# A helical minibinder for lactoylglutathione lyase

The target is a bacterial lactoylglutathione lyase, a member of the glyoxalase I family.

Target sequence: MTEQADLINKLGLDSPTQVCLVVRELEQAAQYYENVLGIGPFVFPKIHYKEITYLGQPSDGYWEMAFARMGPLELELSCPLQTPSIYEDFLNEHGEGLHHLGFDIDDLDATIAQAESLGIGVLMSGRTDQGGFAHLDTRKVGGTIFEAIQRPAPRV

The site centers on a largely nonpolar loop running from Gly40 to Ile47. Beside it lie a helix bearing Glu27, Ala30 and Gln31, strands bearing Phe67, Arg69 and Glu74, and a tail containing Arg151 and Arg155. The binder is a 66-residue protein with three helices.

Starting binder sequence: SVLFRQLREFFDIVNDGDYTEAEMRAILDDLFDNGVSVEVTDEEEQKEIRKQMDKAFDKYLQYVLF

Folding the sequences together gives this model.
Amino acid sequence: MTEQADLINKLGLDSPTQVCLVVRELEQAAQYYENVLGIGPFVFPKIHYKEITYLGQPSDGYWEMAFARMGPLELELSCPLQTPSIYEDFLNEHGEGLHHLGFDIDDLDATIAQAESLGIGVLMSGRTDQGGFAHLDTRKVGGTIFEAIQRPAPRV
Amino acid sequence: SVLFRQLREFFDIVNDGDYTEAEMRAILDDLFDNGVSVEVTDEEEQKEIRKQMDKAFDKYLQYVLF
Repeated sequence: MTEQADLINKLGLDSPTQVCLVVRELEQAAQYYENVLGIGPFVFPKIHYKEITYLGQPSDGYWEMAFARMGPLELELSCPLQTPSIYEDFLNEHGEGLHHLGFDIDDLDATIAQAESLGIGVLMSGRTDQGGFAHLDTRKVGGTIFEAIQRPAPRV
Repeated sequence: SVLFRQLREFFDIVNDGDYTEAEMRAILDDLFDNGVSVEVTDEEEQKEIRKQMDKAFDKYLQYVLF
């Protein structure tokens, strides 16, 4: 076992599957992408998280989301509705724009633990029965947030 | 567009209730049969809208945890 093999596999964030934009008007943005840019159709799921944390503390932050296929990537549009959330923070600091890259991972707890062992904190996280997400503070270089996403196991 | 409006209505309904996959499918069918099919007269447009509604539903299920 080599040190280089350990580095390559530490977080498993080597193949992005999602890009997220933060927007002020979710439906209007989705309509623009669909009608003008031909990206759609959008789905608007309401995901019920058992637990949300923001900067290490329980949070009742809330945001709406819309998703569409964009070539090999998933486009997420996120619109914050209730503070606190990293999406509201982004809007307040930067306005609308590109928020993060998302990566599918198998084990969210393991990924968070590895990130923390590397000195990478968790900005916001949420859990469901079968998965969840964690926004990792990778902004130290390049200013970009990486989101680890654990999706539900395939049915059957 | 008709597609956008009907899908938006679908998601508003299914997000606000506790429906099985079969019940959600029935709601989608109803929106097509009693909404899209009545409003859109061109058969090729109807077929394309239905195809996109089905794809959106399949994608929606990937985000909903059961």

All structures and binding effects described here come from computation, not experiment. Each candidate is made from the best design so far, the incumbent, and compared with it. Mutations always refer to the binder.

## 1. Phe66→Tyr

Phe66→Tyr leaves predicted binding essentially unchanged. The binder's terminal phenylalanine only grazes target Gln130, whereas tyrosine lies against target Pro152 and Arg155 and hydrogen-bonds to the latter. Contacts made by a mobile chain end may be worth little. The starting design remains the incumbent.

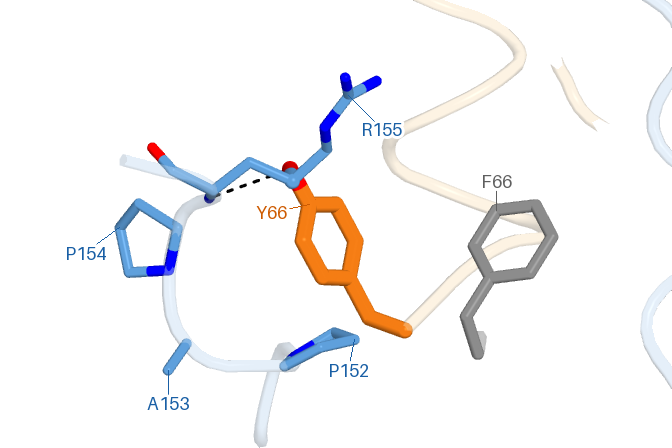
Phe66→Tyr near target Pro152 and Arg155, with the old side chain gray, the new one orange and target residues blue. In every panel, a dashed line is a polar contact in that particular model; some don't hold up in repeat predictions, and the text doesn't count them.

## 2. Leu65→Gly

For the Leu65→Gly variant, the computed strength of binding grows. Leucine, in the binder's terminal loop, has no lasting target contact, and glycine merely brushes target Gln130 and Pro152. These contacts do not explain the gain, though a freer backbone may help the chain end settle. Gly65 is carried forward.

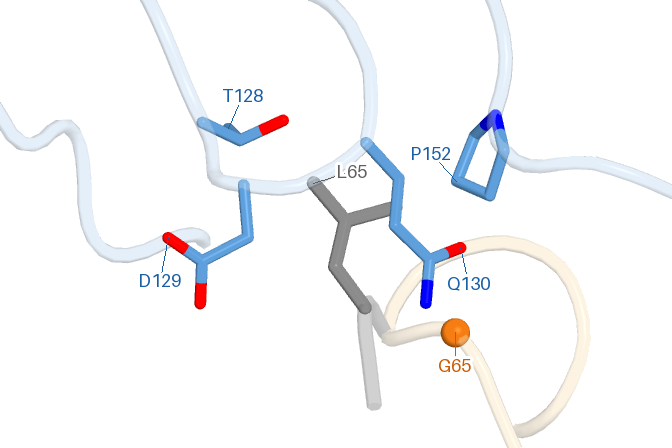
Leu65→Gly near target Gln130 and Pro152.

## 3. Phe4→Trp/Asn15→His

Modeling suggests that, upon Phe4→Trp/Asn15→His, the binder loses much of its affinity. No reliable pose emerges. In the incumbent's first helix, Phe4 nestles between the target's helix and its Phe44, while Asn15 hydrogen-bonds to the target backbone at Phe44 and Lys46. Either larger replacement could spoil a close fit. The pair is discarded.

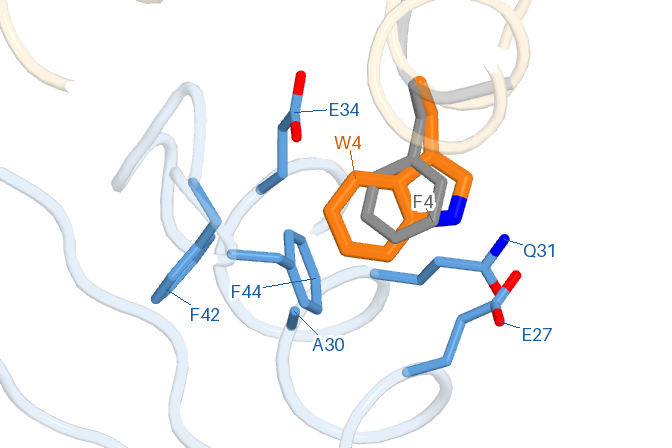
Phe4→Trp laid onto the earlier pose, among target Glu27, Ala30, Gln31 and Phe44.

## 4. Gln62→Tyr/Tyr63→Glu

The modeled verdict on Gln62→Tyr/Tyr63→Glu is a probable gain in affinity. Late in the third helix, Gln62 scarcely reaches target Pro152, but tyrosine rests on target Arg151 and hydrogen-bonds to it. Glu63 gives up the old ring's contacts with target Val43 and Glu74, keeps Pro45 and Phe67, and forms a salt bridge with Arg151.

Engaging this arginine plausibly outweighs having Glu63 near the target's like-charged Glu74, although the mutations' separate shares are unknown. Both enter the incumbent.

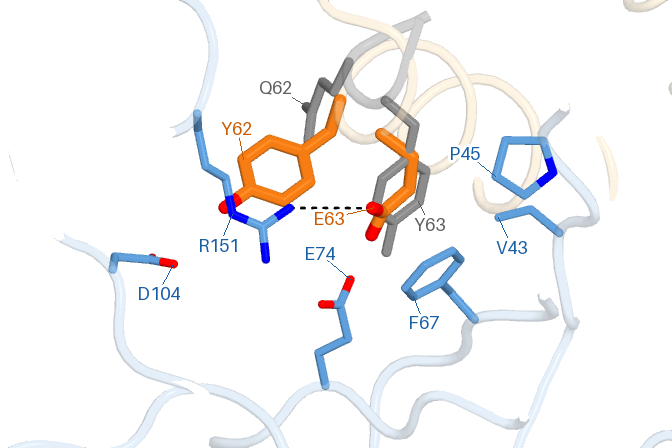
Gln62→Tyr/Tyr63→Glu with target Pro45, Phe67, Glu74 and Arg151.

## 5. Gln52→Leu/Phe66→Leu

The Gln52→Leu/Phe66→Leu variant's predicted engagement with the target remains steady. Either residue at position 52, in the third helix, just skims target Pro41. Leu66 loosens the contact that phenylalanine now makes with target Arg155. Both positions appear peripheral, and the incumbent stands.

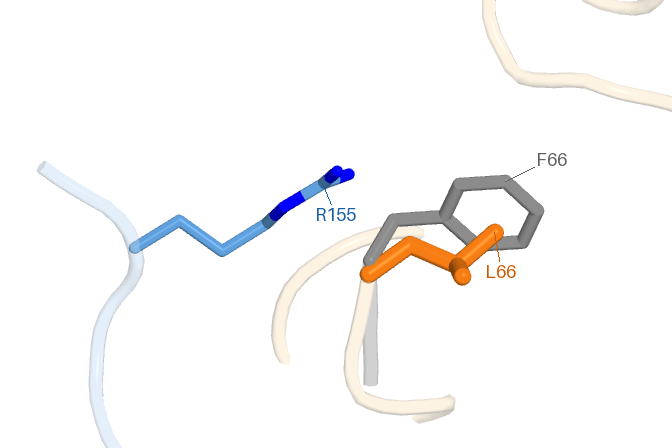
Phe66→Leu beside target Arg155.

## 6. Glu9→Lys/Phe66→Leu

Glu9→Lys/Phe66→Leu makes no appreciable difference to computed binding. Position 9, in the first helix, has no stable target contact with either charge, and Leu66 again only brushes target Arg155. A charge reversal outside the interface seems tolerated, but neither mutation is kept.

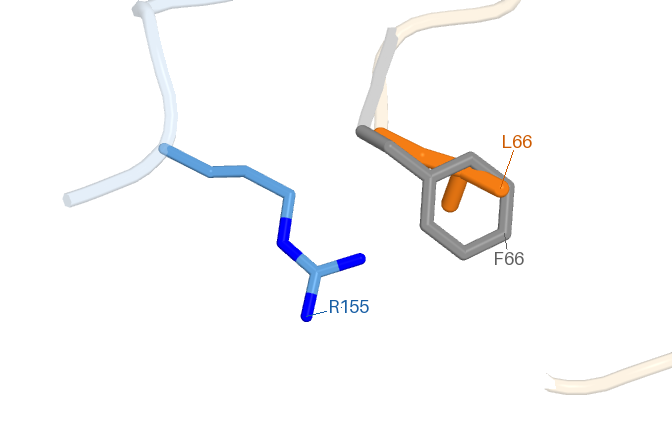
Phe66→Leu and the target's Arg155.

## 7. Phe4→Asn/Glu63→Ala

With Phe4→Asn/Glu63→Ala, predicted binding strength shrinks sharply, and the model cannot place the binder with confidence. Asparagine lacks the broad ring that covers target Ala30 and Phe44, and alanine cannot form a salt bridge with target Arg151. Opposite ends of the interface change together, so the loss cannot be apportioned. The incumbent is retained.

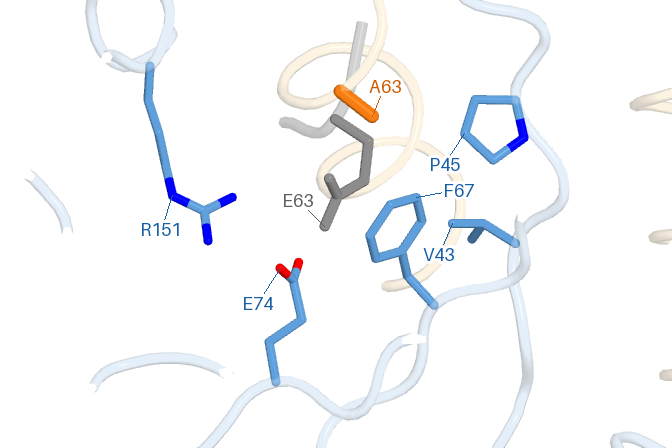
Glu63→Ala among target Pro45, Phe67, Glu74 and Arg151.

## 8. Glu63→Arg

Upon Glu63→Arg, modeling indicates that the binder loses affinity. Arginine abandons target Pro45 and Phe67 for Pro152, the salt bridge to target Arg151 disappears, and binder Tyr62 loses its hydrogen bond to that residue. Although a positive charge might seem suited to target Glu74, Arg151 appears to be the more influential neighbor. Glu63 stays.

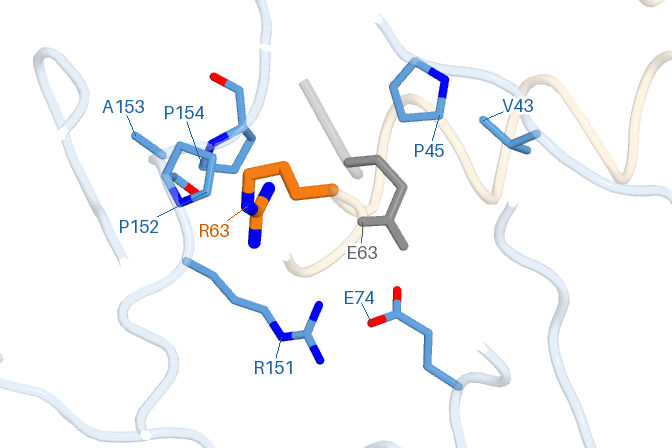
Glu63→Arg with target Pro45, Glu74, Arg151 and Pro152.

## 9. Ala56→Phe/Lys59→Trp

The computed reading of Ala56→Phe/Lys59→Trp is a probable large loss in affinity. No dependable pose is found. In the incumbent's third helix, Ala56 sits against target Pro41, and Lys59 lies along target Val43, Phe67 and Ala68 while pairing with Glu74. There may be no room for one or both rings on this closely fitted face. Neither is adopted.

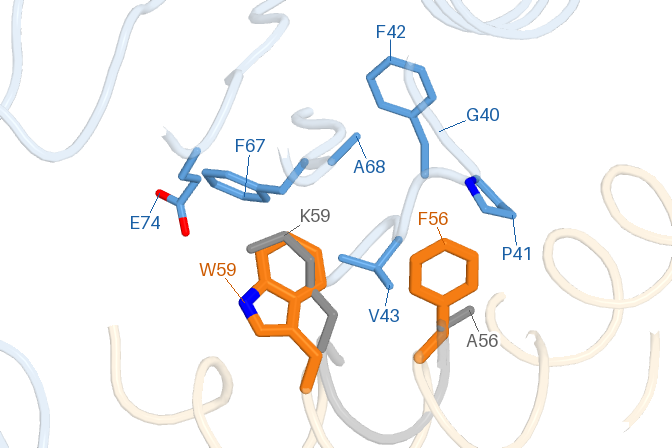
Ala56→Phe/Lys59→Trp with target Pro41, Val43, Phe67 and Glu74.

## 10. Glu63→Phe

The Glu63→Phe variant's engagement with the target likely fades in the model. Phenylalanine still covers target Pro45 and Phe67 and removes the like-charge encounter with Glu74, but it forfeits the Arg151 salt bridge. Together with the arginine result, this suggests that the negative charge itself matters here. The incumbent keeps its glutamate.

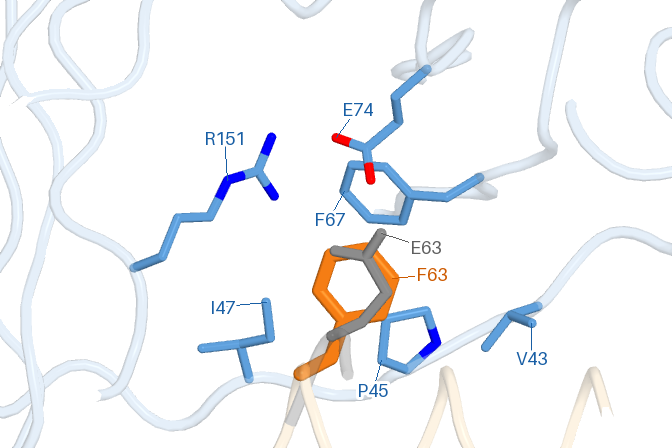
Glu63→Phe with target Pro45, Phe67, Glu74 and Arg151.

## 11. Phe11→Gln/Glu63→Lys

Phe11→Gln/Glu63→Lys greatly weakens predicted binding. The pose shifts, and Gln11, in the first helix, retains target Phe44 but loses Val43. Lys63 trades its predecessor's packing and salt bridge for a backbone hydrogen bond to target Arg151. The charge reversal echoes candidate 8, but glutamine may also contribute. Both are dropped.

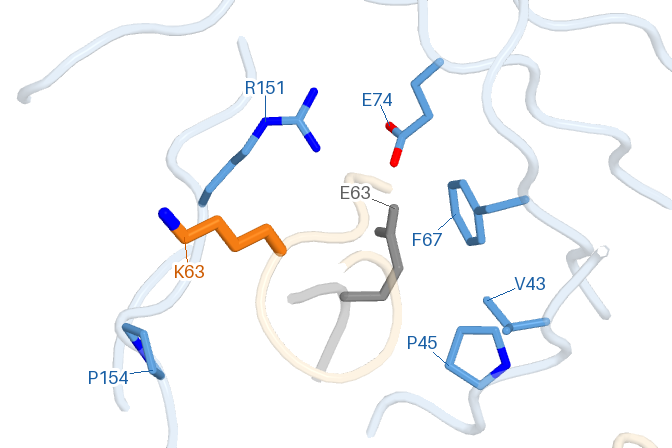
Glu63→Lys near target Pro45, Phe67, Glu74 and Arg151.

## 12. Tyr62→Lys/Gly65→Leu

For Tyr62→Lys/Gly65→Leu, the expected strength of binding declines. Lysine loses tyrosine's hold on target Arg151, whose charge it shares, and finds no other steady partner. In a shifted pose, Leu65 occupies target Pro45 and Phe67, which binder Glu63 vacates. The new nonpolar contact thus seems only to replace an existing one. The incumbent is unchanged.

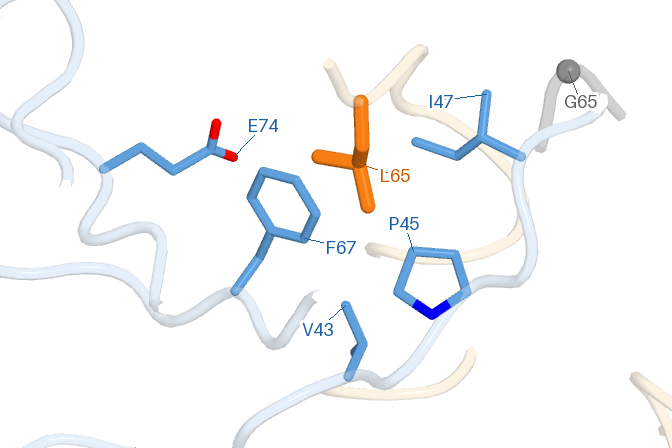
Gly65→Leu near target Pro45 and Phe67, with the old binder laid onto the new pose.

## 13. Leu3→Asp/Gln52→Ile

Modeling suggests that Leu3→Asp/Gln52→Ile costs the binder much of its affinity. No credible pose results, which the slight original contacts do not explain: Leu3, in the first helix, grazes target Glu34, and Gln52 grazes target Pro41. Aspartate might repel Glu34, or β-branched isoleucine might strain the third helix. The candidate is set aside.

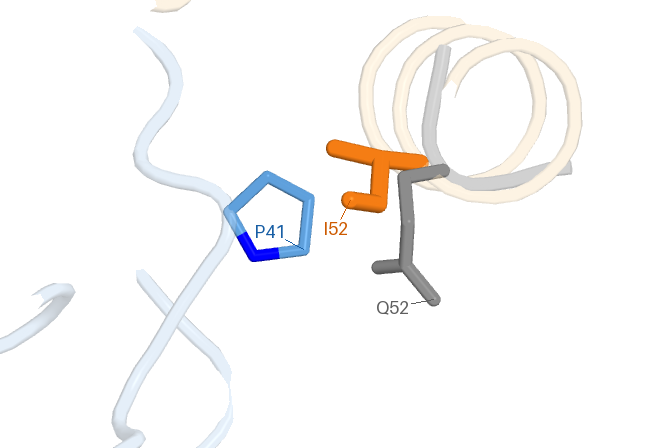
Gln52→Ile laid onto the earlier pose, beside target Pro41.

## 14. Arg8→Trp/Val64→Met

For Arg8→Trp/Val64→Met, the calculation points to a probable loss in affinity. Trp8, in the first helix, still touches target Glu27 and Phe44 but cannot reproduce arginine's salt bridge with Glu27. Met64, ending the third helix, meets target Pro45 as valine does. The missing charge pair is a plausible cause, though untested alone. Neither mutation is retained.

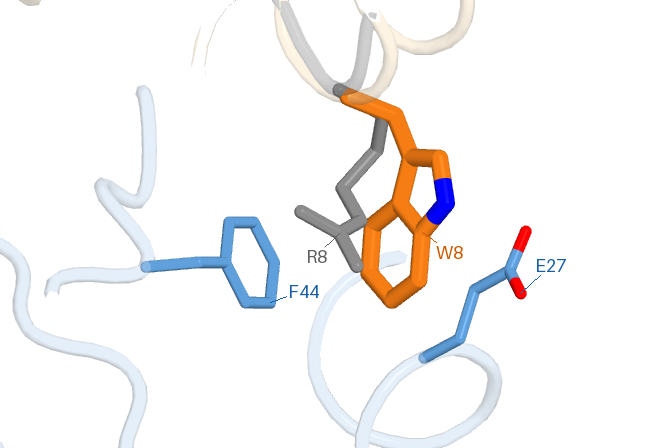
Arg8→Trp against target Glu27 and Phe44.

## 15. Tyr60→Phe

The Tyr60→Phe variant's modeled engagement likely holds steady. The pose nevertheless moves. Tyrosine, in the third helix, spans target Val43 and Pro45, whereas phenylalanine contacts Pro45 and Arg155. New backbone hydrogen bonds with target Arg155 may offset binder Tyr62's lost hold on target Arg151. Tyr60 remains.

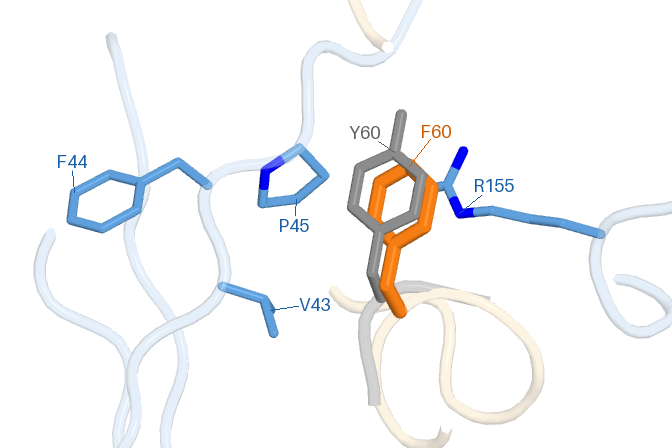
Tyr60→Phe with target Val43, Pro45 and Arg155.

## 16. Leu7→Met/Tyr60→Leu

Leu7→Met/Tyr60→Leu weakens computed binding. Met7, in the first helix, loses leucine's faint contact with target Pro41 and Phe42. Leu60 leaves target Pro45 and hardly reaches Val43, and in the altered pose binder Tyr62 releases target Arg151. Position 60 may need a ring's breadth, though methionine's effect is not separable. The incumbent stands.

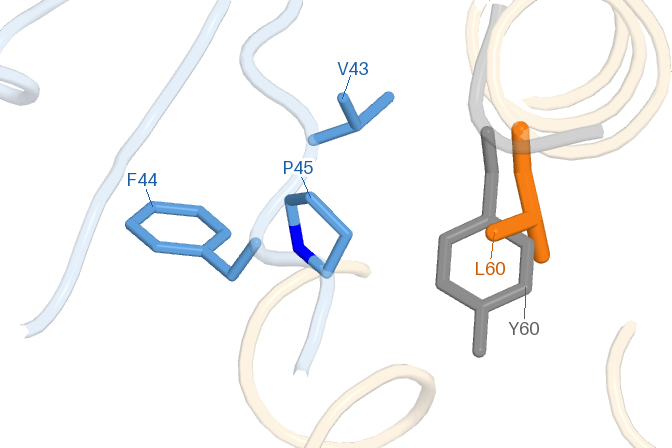
Tyr60→Leu beside target Val43, Phe44 and Pro45.

## 17. Lys59→Leu/Phe66→Leu

For the Lys59→Leu/Phe66→Leu variant, predicted binding strength grows. Lysine pairs with target Glu74 but also sits near the positive Arg69. Leucine surrenders that salt bridge, preserves the packing on target Val43, Phe67 and Ala68, and adds Arg69. Leu66 again has little contact with target Arg155.

A neutral side chain may suit this nonpolar patch by avoiding repulsion and the cost of partly burying a charge. Earlier pairs containing Leu66 showed no gain, which is consistent with that idea, but Leu59 is not tested alone. Both mutations join the incumbent.

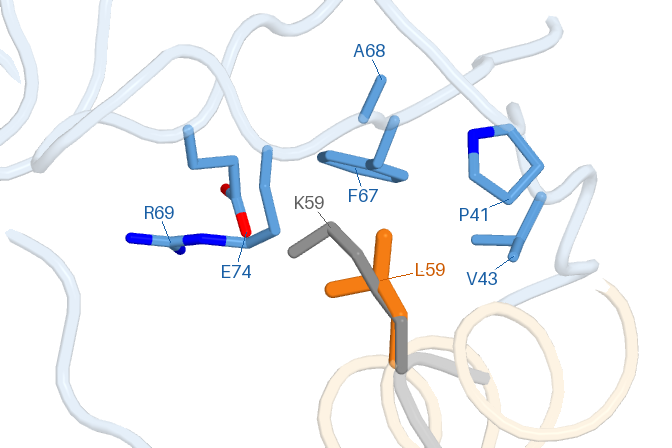
Lys59→Leu among target Val43, Phe67, Ala68, Arg69 and Glu74.

## 18. Gly35→Asp/Gln52→Leu

Upon Gly35→Asp/Gln52→Leu, modeling indicates that the binder retains its affinity. Position 35, in the second helix, stays clear of the target, and Leu52 rests on target Pro41 much as glutamine now does. Added hydrophobicity at this edge again brings no evident benefit, and the incumbent is kept.

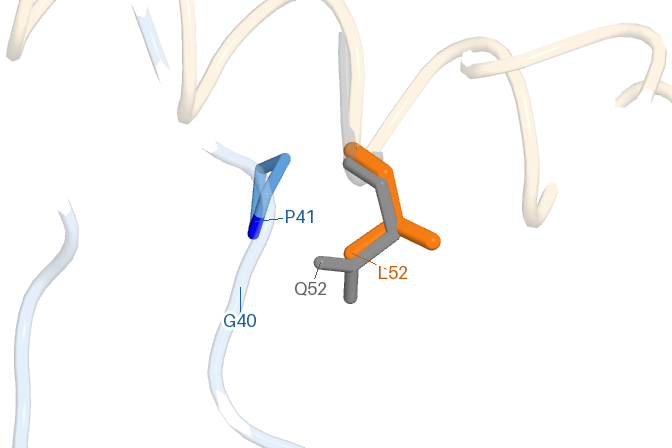
Gln52→Leu beside target Gly40 and Pro41.

## 19. Phe11→Ser/Glu44→Asp

The computed reading of Phe11→Ser/Glu44→Asp is probably no real difference. Serine loses the ring's contact with target Val43, but still touches target Phe44 and hydrogen-bonds to its backbone, perhaps in compensation. Binder position 44, in the third helix, lies off the interface with either acid. Neither mutation is carried forward.

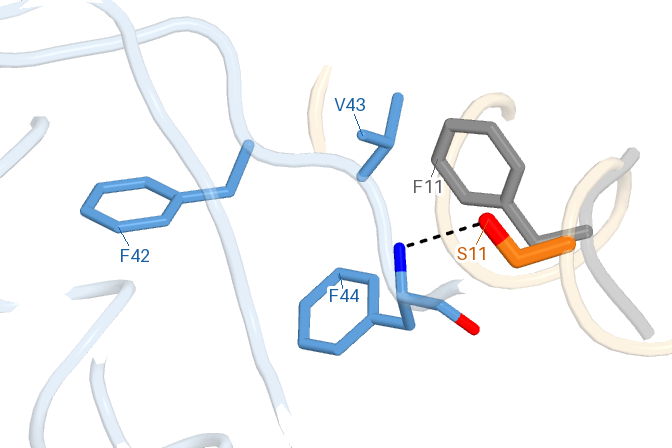
Phe11→Ser with target Phe42, Val43 and Phe44.

## The resulting design

Candidate 17 is the best design overall. It carries Lys59→Leu/Gln62→Tyr/Tyr63→Glu/Leu65→Gly/Phe66→Leu and is predicted to bind far better than the starting design, with a confidently modeled interface.

Final binder sequence: SVLFRQLREFFDIVNDGDYTEAEMRAILDDLFDNGVSVEVTDEEEQKEIRKQMDKAFDLYLYEVGL

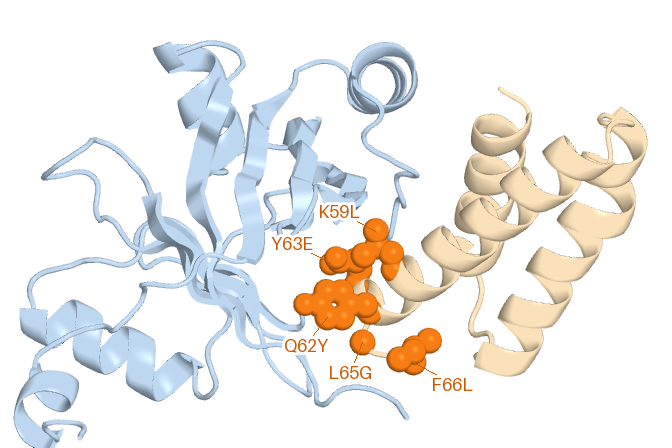
The final complex, with the target pale blue, the binder pale orange and side chains that differ from the start as orange spheres.

## What the target asks of a binder

The predictions favor a binder that holds the target's central loop with two helices. On the first, Phe4 supplies a ring between the target's helix and its Phe44, and Asn15 supplies a compact amide for the loop backbone. Arg8 is worth keeping, although the final model shows only its packing on target Phe44, without the Glu27 salt bridge. Position 11 contacts the loop with either phenylalanine or serine. Binder Asp16 and Glu21 add salt bridges to target Lys46 and Arg155, respectively.

On the third helix, the favored arrangement is a small residue at 56 against target Pro41, leucine at 59 over target Val43 and Phe67, and an aromatic ring at 60 on target Pro45. Tyr62 and Glu63 together engage target Arg151, and glycine is preferred to leucine at 65. Binder positions 9, 35, 44 and 66 appear tolerant of the changes tried.

The clearest thing to avoid is replacing the acid at 63 with a positive or nonpolar side chain. Paired mutations also counsel caution over large rings at 56 and 59, changes to Phe4 or Asn15, and aspartate at 3 with isoleucine at 52. Across these models, matching the local charge and available space appears to count for more than adding contacts.